Q: The target is the chemotaxis protein CheX from Acidobacteriota, and the binder is an 86-residue minibinder.

Target sequence: MTPKHEEIHDLSLPQVRQACRAALLEVLETMFFELPAADLEVVDAPEVSSCLIRAGFHGSANGAMQLAISCRICCRLAASFLGKETDEVSLPEKCSTARELANMLCGASLSRLKPHGRMTIETPQSIEAPAADSGPWLRYPLEGGFIDVALRYGEGL

Starting binder: SEEFDEDLLRRIKPFFKEKMRKDSGMSDDEIEMIFKIFAKRFQRFIKKAEKRYGREFTDEEIYEIAKEHIPKFGKYAKRYLKALQQ

In silico complex, binder last:
């Protein structure tokens, strides 16, 4: 007898979109001191020239968040996060910032979707391409680029 | 335009320190370090918001924004500190 997850949730669901929207607005404003350049919108796929990160999780929900950051803005975001000038950002710092952003967005989204749940967020990792089954993405527009997220998960224990 | 930096920071800093201490148990040295970075970036954030809204904010408006922002920042402060130390 194998346990099963009965439904998969993604950004096609309004409550998932609302949680991810709130997480994007909070984390980027609070920790990156950003405001969106336009209304957030749902898109089918991230921009091709994007740095891609995946943060898996398990527990009360099992799944992953994918994060795509336009390559053009990665250094600026890292500079904002670390409190330094863009030309002072190293490649390791850029990569580390993207992983931290993925972790914070995943945690903020899951806490809204599962306020009484317990999840372990796995160390975020760079990926080469979006998962084939990503579902829709939510786009946070910035001057010069985009930050896009996709969230896909099933119920856990 | 640059005047709010010092007077407002003197008003904001005690509130920031109290929230960071309560939320994460940070030492005074740790709080001083992250406050320096926070203050610089918060000032820049306010200028960005003023440009978007097409007007300058009053000192009281900025203080109220800080009071909303700081508790949210506090949720991530310990993790942020670890990121700075790598």
């Amino acid at each position: 007898m194998t346990p099963k997850h009965e439904e998969i949730h993604d950004l096609s669901l309004p409550q998932v979109r609302q949680a991810c929207r709130a997480a994007l607005l909070e984390v980027l404003e609070t920790m990156f001191f950003e405001l969106p350049a336009a209304d957030l919108e749902v898109v089918d796929a991230p921009e091709v020239s994007s740095c891609l990160i995946r943060a898996g999780f398990h527990g009360s929900a099992n799944g992953a968040m994918q994060l795509a950051i336009s390559c053009r803005i990665c250094c600026r975001l890292a500079a904002s996060f670390l409190g330094k000038e863009t030309d002072e950002v190293s490649l390791p710092e850029k990569c580390s910032t993207a992983r931290e952003l993925a972790n914070m967005l995943c945690g903020a989204s899951l806490s809204r979707l599962k306020p009484h749940g317990r999840m372990t967020i796995e160390t975020p990792q760079s990926i080469e391409a979006p998962a084939a089954d990503s579902g829709p993405w939510l786009r946070y527009p910035l001057e010069g680029g985009f930050i896009d997220v996709a969230l896909r998960y099933g119920e856990g224990l | 335009s640059e005047e709010f930096d010092e007077d407002l920071l003197r008003r904001i800093k005690p509130f920031f320190k109290e929230k960071m201490r309560k939320d994460s148990g940070m030492s005074d040295d740790e709080i001083e370090m992250i406050f320096k970075i926070f203050a610089k970036r918060f000032q820049r954030f306010i200028k960005k918001a003023e440009k978007r809204y097409g007007r300058e904010f009053t000192d009281e408006e900025i203080y109220e924004i800080a009071k909303e922002h700081i508790p949210k920042f506090g949720k991530y402060a310990k993790r942020y500190l670890k990121a700075l130390q790598q």

How does the starting design sit?

A: All structures and binding effects here are computed, and none has been measured. The binder uses its second and third helices. From the second, Phe38, Arg41, Phe42 and Phe45 gather around the target's loop residue Phe33, while Lys48 and Arg52 make polar contacts further along that loop. The third lies across target helices, with Phe73, Tyr76 and Tyr80 against target Met31, and Lys75 and Arg79 paired with target Glu26 and Glu100. Each trial is compared with the parent sequence, meaning the best design so far.

Q: In the first trial, is Phe73 to Tyr expected to increase affinity for the target?

A: Yes, an increase is expected. This third-helix ring keeps its contacts with target Thr30 and Met31 and now also reaches Phe33. Binder Lys75 also no longer sits near the like-charged target Arg112. Either difference could help. Tyr73 enters the parent sequence.

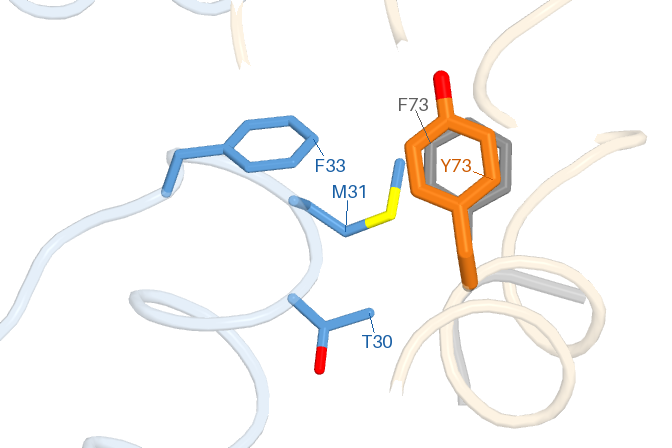
Phe73 to Tyr beside target Thr30, Met31 and Phe33, with the old side chain gray, the new one orange and target residues blue. Here and below, any dashes link polar atoms that lie close in one sampled model; a bond that most other predictions lack is treated as absent in the text.

Q: Do Arg44 to Lys and Phe45 to Leu together make the binder stick better?

A: No, they worsen predicted binding, and the pair is dropped. Both lie in the second helix. Position 44 has no steady target contact with either side chain, and Leu45 touches target Glu29, Phe33 and Leu35 just as the phenylalanine does. The contacts explain little, and neither edit can be singled out.

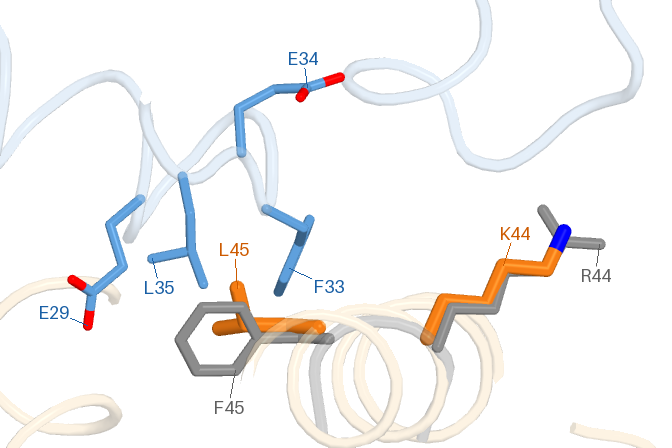
Arg44 to Lys and Phe45 to Leu, with target Glu29, Phe33, Glu34 and Leu35.

Q: Would you expect Lys72 to Leu to destabilise the complex?

A: Yes, it is likely to be strongly destabilised, so Lys72 stays. The lysine rests against target Thr30 from the third helix. Leucine keeps that contact and adds Glu26. Replacing a positive charge with a hydrophobic group beside an acid may be unfavorable, though no salt bridge is lost.

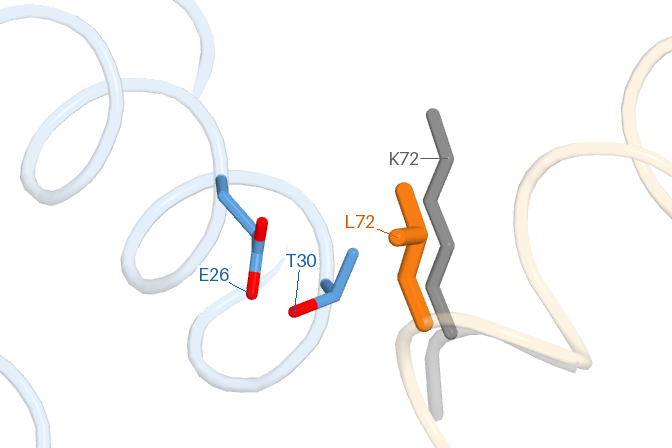
Lys72 to Leu, with target Glu26 and Thr30.

Q: If Ala49 to Trp were the only difference from the parent sequence, would binding remain the same?

A: Yes, predicted binding is about the same. Alanine, in the second helix, only grazes target Leu35, whereas tryptophan lies against it. The large ring fits but apparently adds little, and Ala49 is retained.

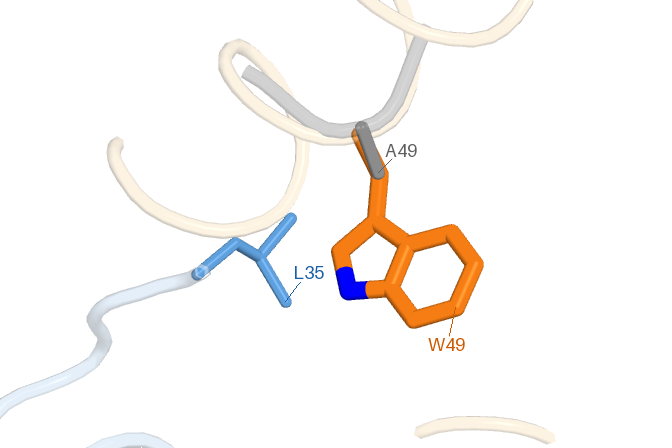
Ala49 to Trp, with target Leu35.

Q: Are Lys48 to Arg and Leu84 to Ala expected to raise affinity?

A: No, a large decrease is expected, and neither is kept. In the parent sequence, Lys48 forms a salt bridge with target Glu34, hydrogen-bonds to the Phe33 backbone and leans on Leu35. Arginine preserves only the salt bridge. Near the end of the third helix, Ala84 gives up most of leucine's contact with target Leu82. Either loss, or both, could be responsible.

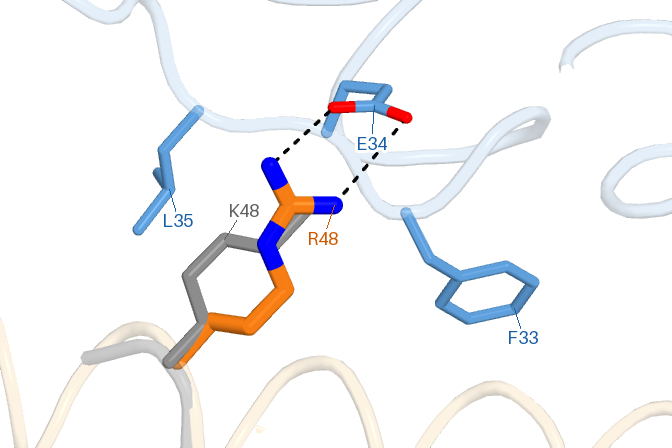
Lys48 to Arg, with target Phe33, Glu34 and Leu35.

Q: Does combining Lys75 to Ile with Leu84 to Phe tighten binding?

A: No, modelled binding gets worse, so the parent sequence stands. Ile75 cannot make lysine's salt bridge to target Glu26, and Phe84 trades target Leu82 for Met31 and Phe81. Other binder residues respond: Tyr80 gains contacts with target Glu100, Asn103 and Met104, Arg79 loses its bonds to Glu100 and Asn103, and Phe42 leaves target Phe33. The lost charge pairs may outweigh the new packing, but the two edits cannot be separated.

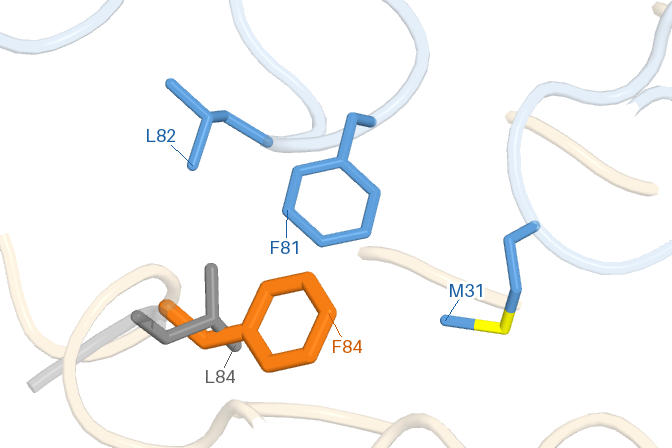
Leu84 to Phe, with target Met31, Phe81 and Leu82.

Q: Would Ala83 to Thr destabilise the complex?

A: No, its stability likely stays about the same. At the end of the third helix, both small side chains touch target Phe81, and threonine finds no new partner. The edit is not carried forward.

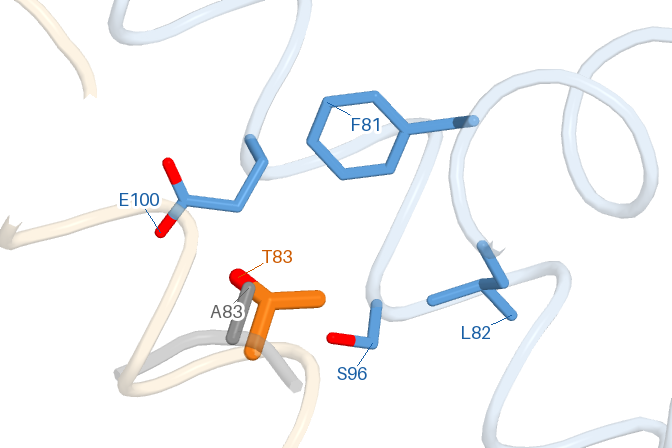
Ala83 to Thr, with target Phe81, Leu82, Ser96 and Glu100.

Q: With Ala83 to Phe as the only difference, would binding remain the same?

A: No, it is predicted to increase. The ring keeps target Phe81 and extends across Leu82, Ser96, Thr97 and Glu100, although binder Leu84 loses its packing against Leu82. It seems to fill a space that alanine and threonine are too small to cover. Phe83 joins the parent sequence.

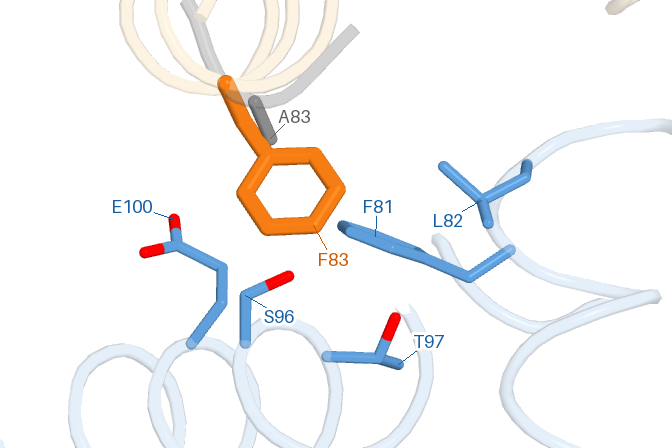
Ala83 to Phe, with target Phe81, Leu82, Ser96, Thr97 and Glu100.

Q: Is Arg41 to Met, together with Phe45 to Leu, expected to increase affinity?

A: Yes, an increase is expected, and both are carried forward. Met41 keeps arginine's contacts with target Phe33 and Gly83, and packs against Ser80 instead of hydrogen-bonding to its backbone. Leu45 holds target Phe33 and Leu35 but releases Glu29. Binder Lys40 now touches target Gly83 and pairs with Glu85, while binder Phe42 loses target Phe33. A flexible, nonpolar methionine plausibly suits this spot. Still, Leu45 has now appeared in both a worse pair and a better one, and neither edit is tested alone against this parent sequence.

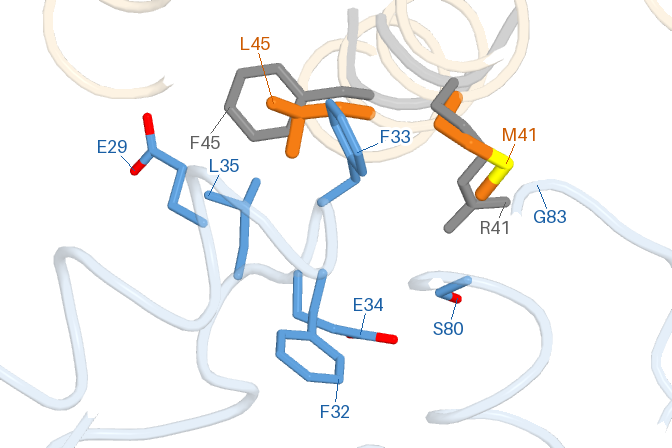
Arg41 to Met and Phe45 to Leu, with target Glu29, Phe33, Glu34, Leu35, Ser80 and Gly83.

Q: Does Gln86 to Asn make the binder stick better?

A: No, predicted binding stays roughly where it is, and Gln86 remains. This last binder residue hydrogen-bonds to target Ser96 in the starting design, but has no steady contact in the current parent sequence. Asparagine has none either, so shortening the side chain probably matters little.

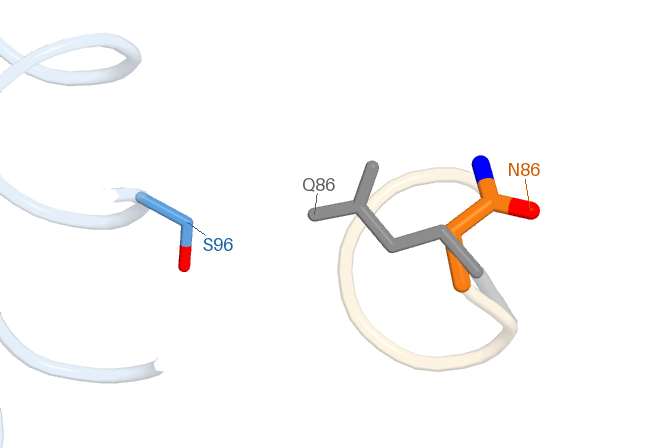
Gln86 to Asn, with target Ser96.

Q: Would you expect Tyr76 to Glu to destabilise the complex?

A: No, stability likely stays about the same. From the third helix, tyrosine hydrogen-bonds to target Glu26 and lies against that residue, Val27, Met31 and Met104. Glutamate keeps only Met31. The contacts do not explain why so much can be lost without a clear cost. The parent sequence keeps Tyr76.

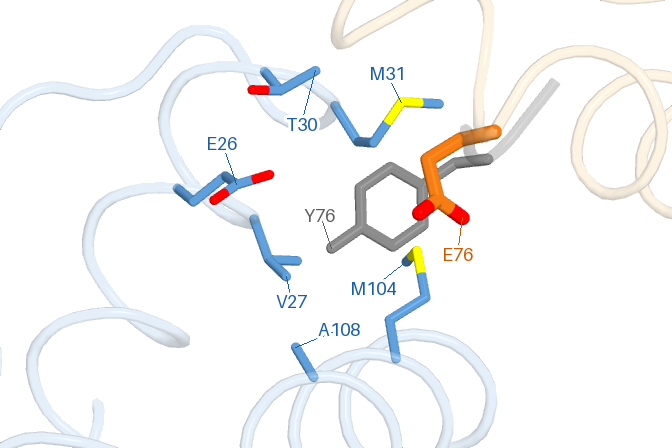
Tyr76 to Glu, with target Glu26, Val27, Thr30, Met31, Met104 and Ala108.

Q: If only Arg79 to Lys and Tyr80 to Gln were introduced, would binding remain the same?

A: No, it is predicted to decrease, and neither edit is adopted. Lys79 keeps the salt bridge to target Glu100 but lacks arginine's hydrogen bond to Asn103. Gln80, like tyrosine, touches target Met31 and Phe81 and bonds to the Phe81 backbone. Binder Ile37 gains target Leu82, while binder Lys40 stops packing against target Gly83. The cost might come from the missing hydrogen bond or from losing a ring on a hydrophobic patch.

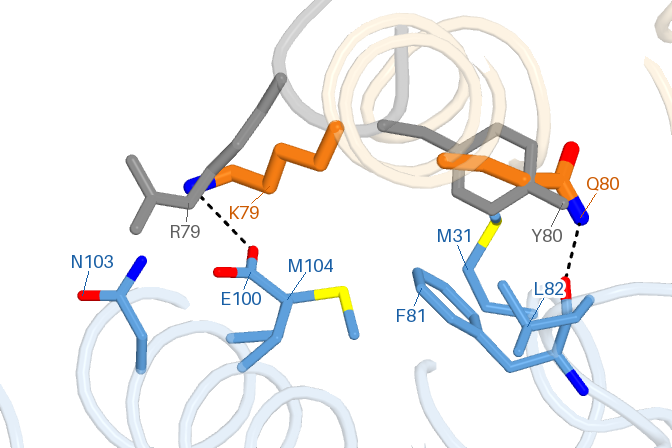
Arg79 to Lys and Tyr80 to Gln, with target Met31, Phe81, Leu82, Glu100, Asn103 and Met104.

Q: Is Met41 to Lys expected to increase affinity?

A: No, a large decrease is expected, so Met41 stays. Lysine still touches target Phe33 and bonds to the Ser80 backbone, much as arginine does, but gives up methionine's packing against Ser80 and Gly83. Binder Leu45 regains target Glu29, yet binder Lys40 loses its hold on target Gly83 and Glu85. This suggests that a nonpolar side chain seats the second helix better here than a charged one.

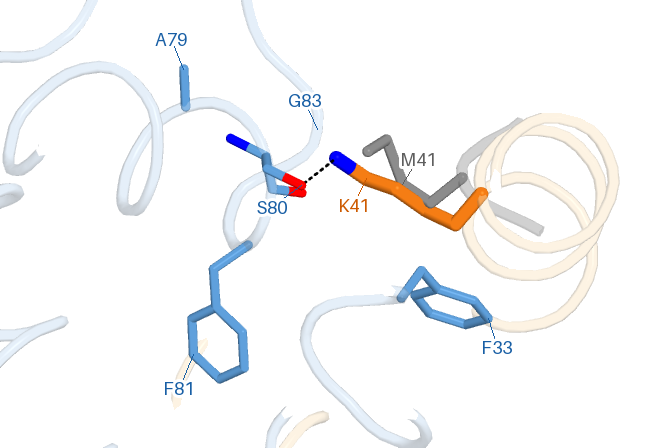
Met41 to Lys, with target Phe33, Ala79, Ser80, Phe81 and Gly83.

Q: Does Arg52 to Glu improve the binder's grip?

A: No, it makes predicted binding far worse, and Arg52 is kept. Arginine, late in the second helix, hydrogen-bonds to the backbone of target Pro36. Glutamate cannot donate that bond and finds no steady contact. The binder shifts its pose, and its Lys40 stops packing against target Gly83, so the arginine may act as an anchor.

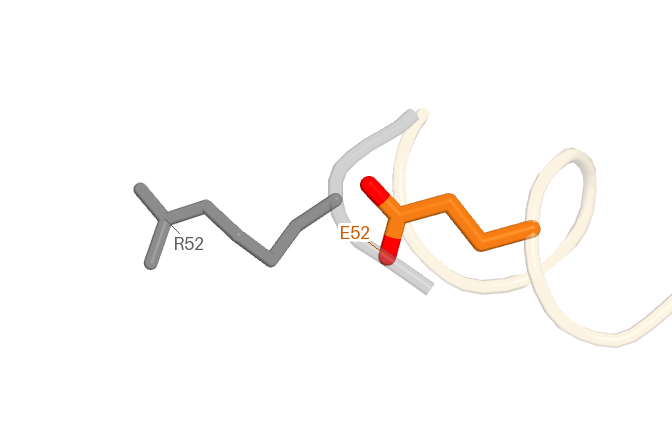
Arg52 to Glu, with the old binder laid onto the new pose and no target residue close enough to be drawn.

Q: Would Leu84 to Met destabilise the complex?

A: No, stability is likely about unchanged, and the edit is set aside. Leucine now only brushes target Leu82. The longer methionine makes fuller contact, while binder Lys40 loses its packing against target Gly83. These differences may be minor or may cancel.

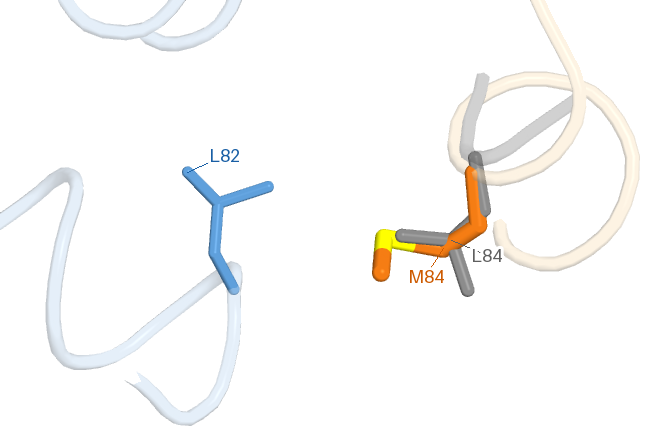
Leu84 to Met, with target Leu82.

Q: If Leu84 to Ile were the only difference, would binding remain the same?

A: Yes, it is predicted to stay about the same, and Leu84 remains. Isoleucine skims target Leu82 as leucine does, and binder Lys40 again stops packing against target Gly83. With Phe83 next to it, this position seems to accept several similarly sized hydrophobic side chains.

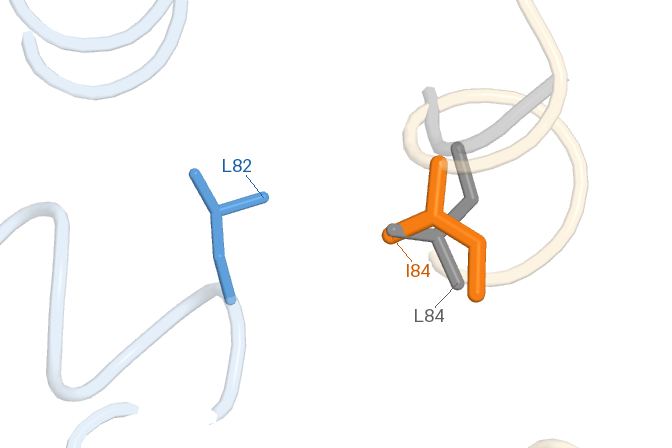
Leu84 to Ile, with target Leu82.

Q: Is Arg44 to Tyr expected to raise affinity?

A: No, a large decrease is expected, so Arg44 stays. In the current parent sequence, this arginine forms a salt bridge with target Glu85. Tyrosine loses it and lies against target Met31 and Phe81 instead. The ring apparently cannot make up for the charge pair, and it may crowd a patch already used by binder Tyr80.

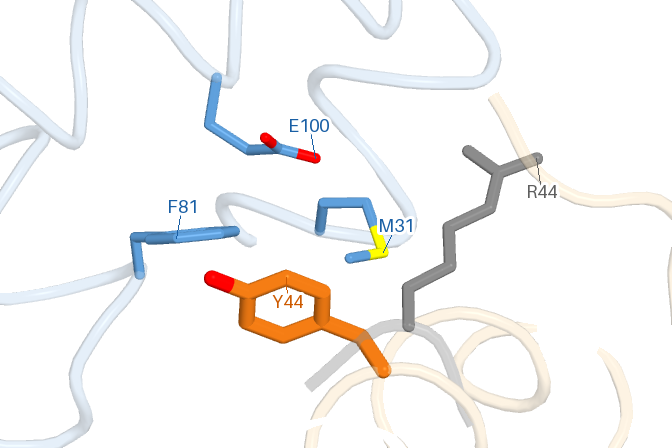
Arg44 to Tyr, with the old binder laid onto the new pose, beside target Met31, Phe81 and Glu100.

Q: Which design is best overall?

A: It is the one carrying Arg41 to Met, Phe45 to Leu, Phe73 to Tyr and Ala83 to Phe. Its predicted binding is far better than that of the starting design, and its interface is modelled with confidence.

Final binder: SEEFDEDLLRRIKPFFKEKMRKDSGMSDDEIEMIFKIFAKMFQRLIKKAEKRYGREFTDEEIYEIAKEHIPKYGKYAKRYLKFLQQ

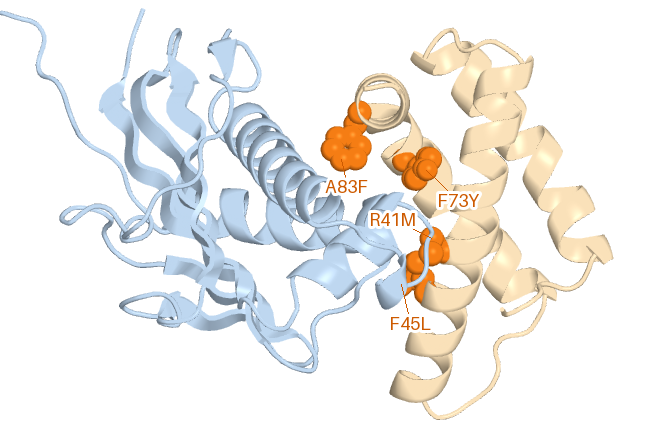
The whole final complex, with the target pale blue, the binder pale orange and side chains that differ from the start as orange spheres.

Q: What does this target want from a binder?

A: The predictions favor hydrophobic packing bordered by positive side chains. Binder Phe38, Met41, Leu45, His69 and Tyr73 surround target Phe33, and binder Tyr80 covers target Met31 and Phe81. The clearest preferences are for tyrosine at binder position 73, a large ring at 83 that reaches from target Phe81 to Glu100, and methionine over lysine at 41.

Around that core, they favor keeping binder Arg44 for target Glu85, Arg52 for the Pro36 backbone and Lys72 beside Thr30. Binder Lys48 and Arg79 pair with target Glu34 and Glu100 and add hydrogen bonds, though their value is inferred only from paired edits.

The edits to avoid are those that put tyrosine at 44, leucine at 72, an acid at 52 or lysine at 41. Binder positions 49, 76, 84 and 86 tolerate the single edits tried without a predicted gain, so extra contact alone is not enough.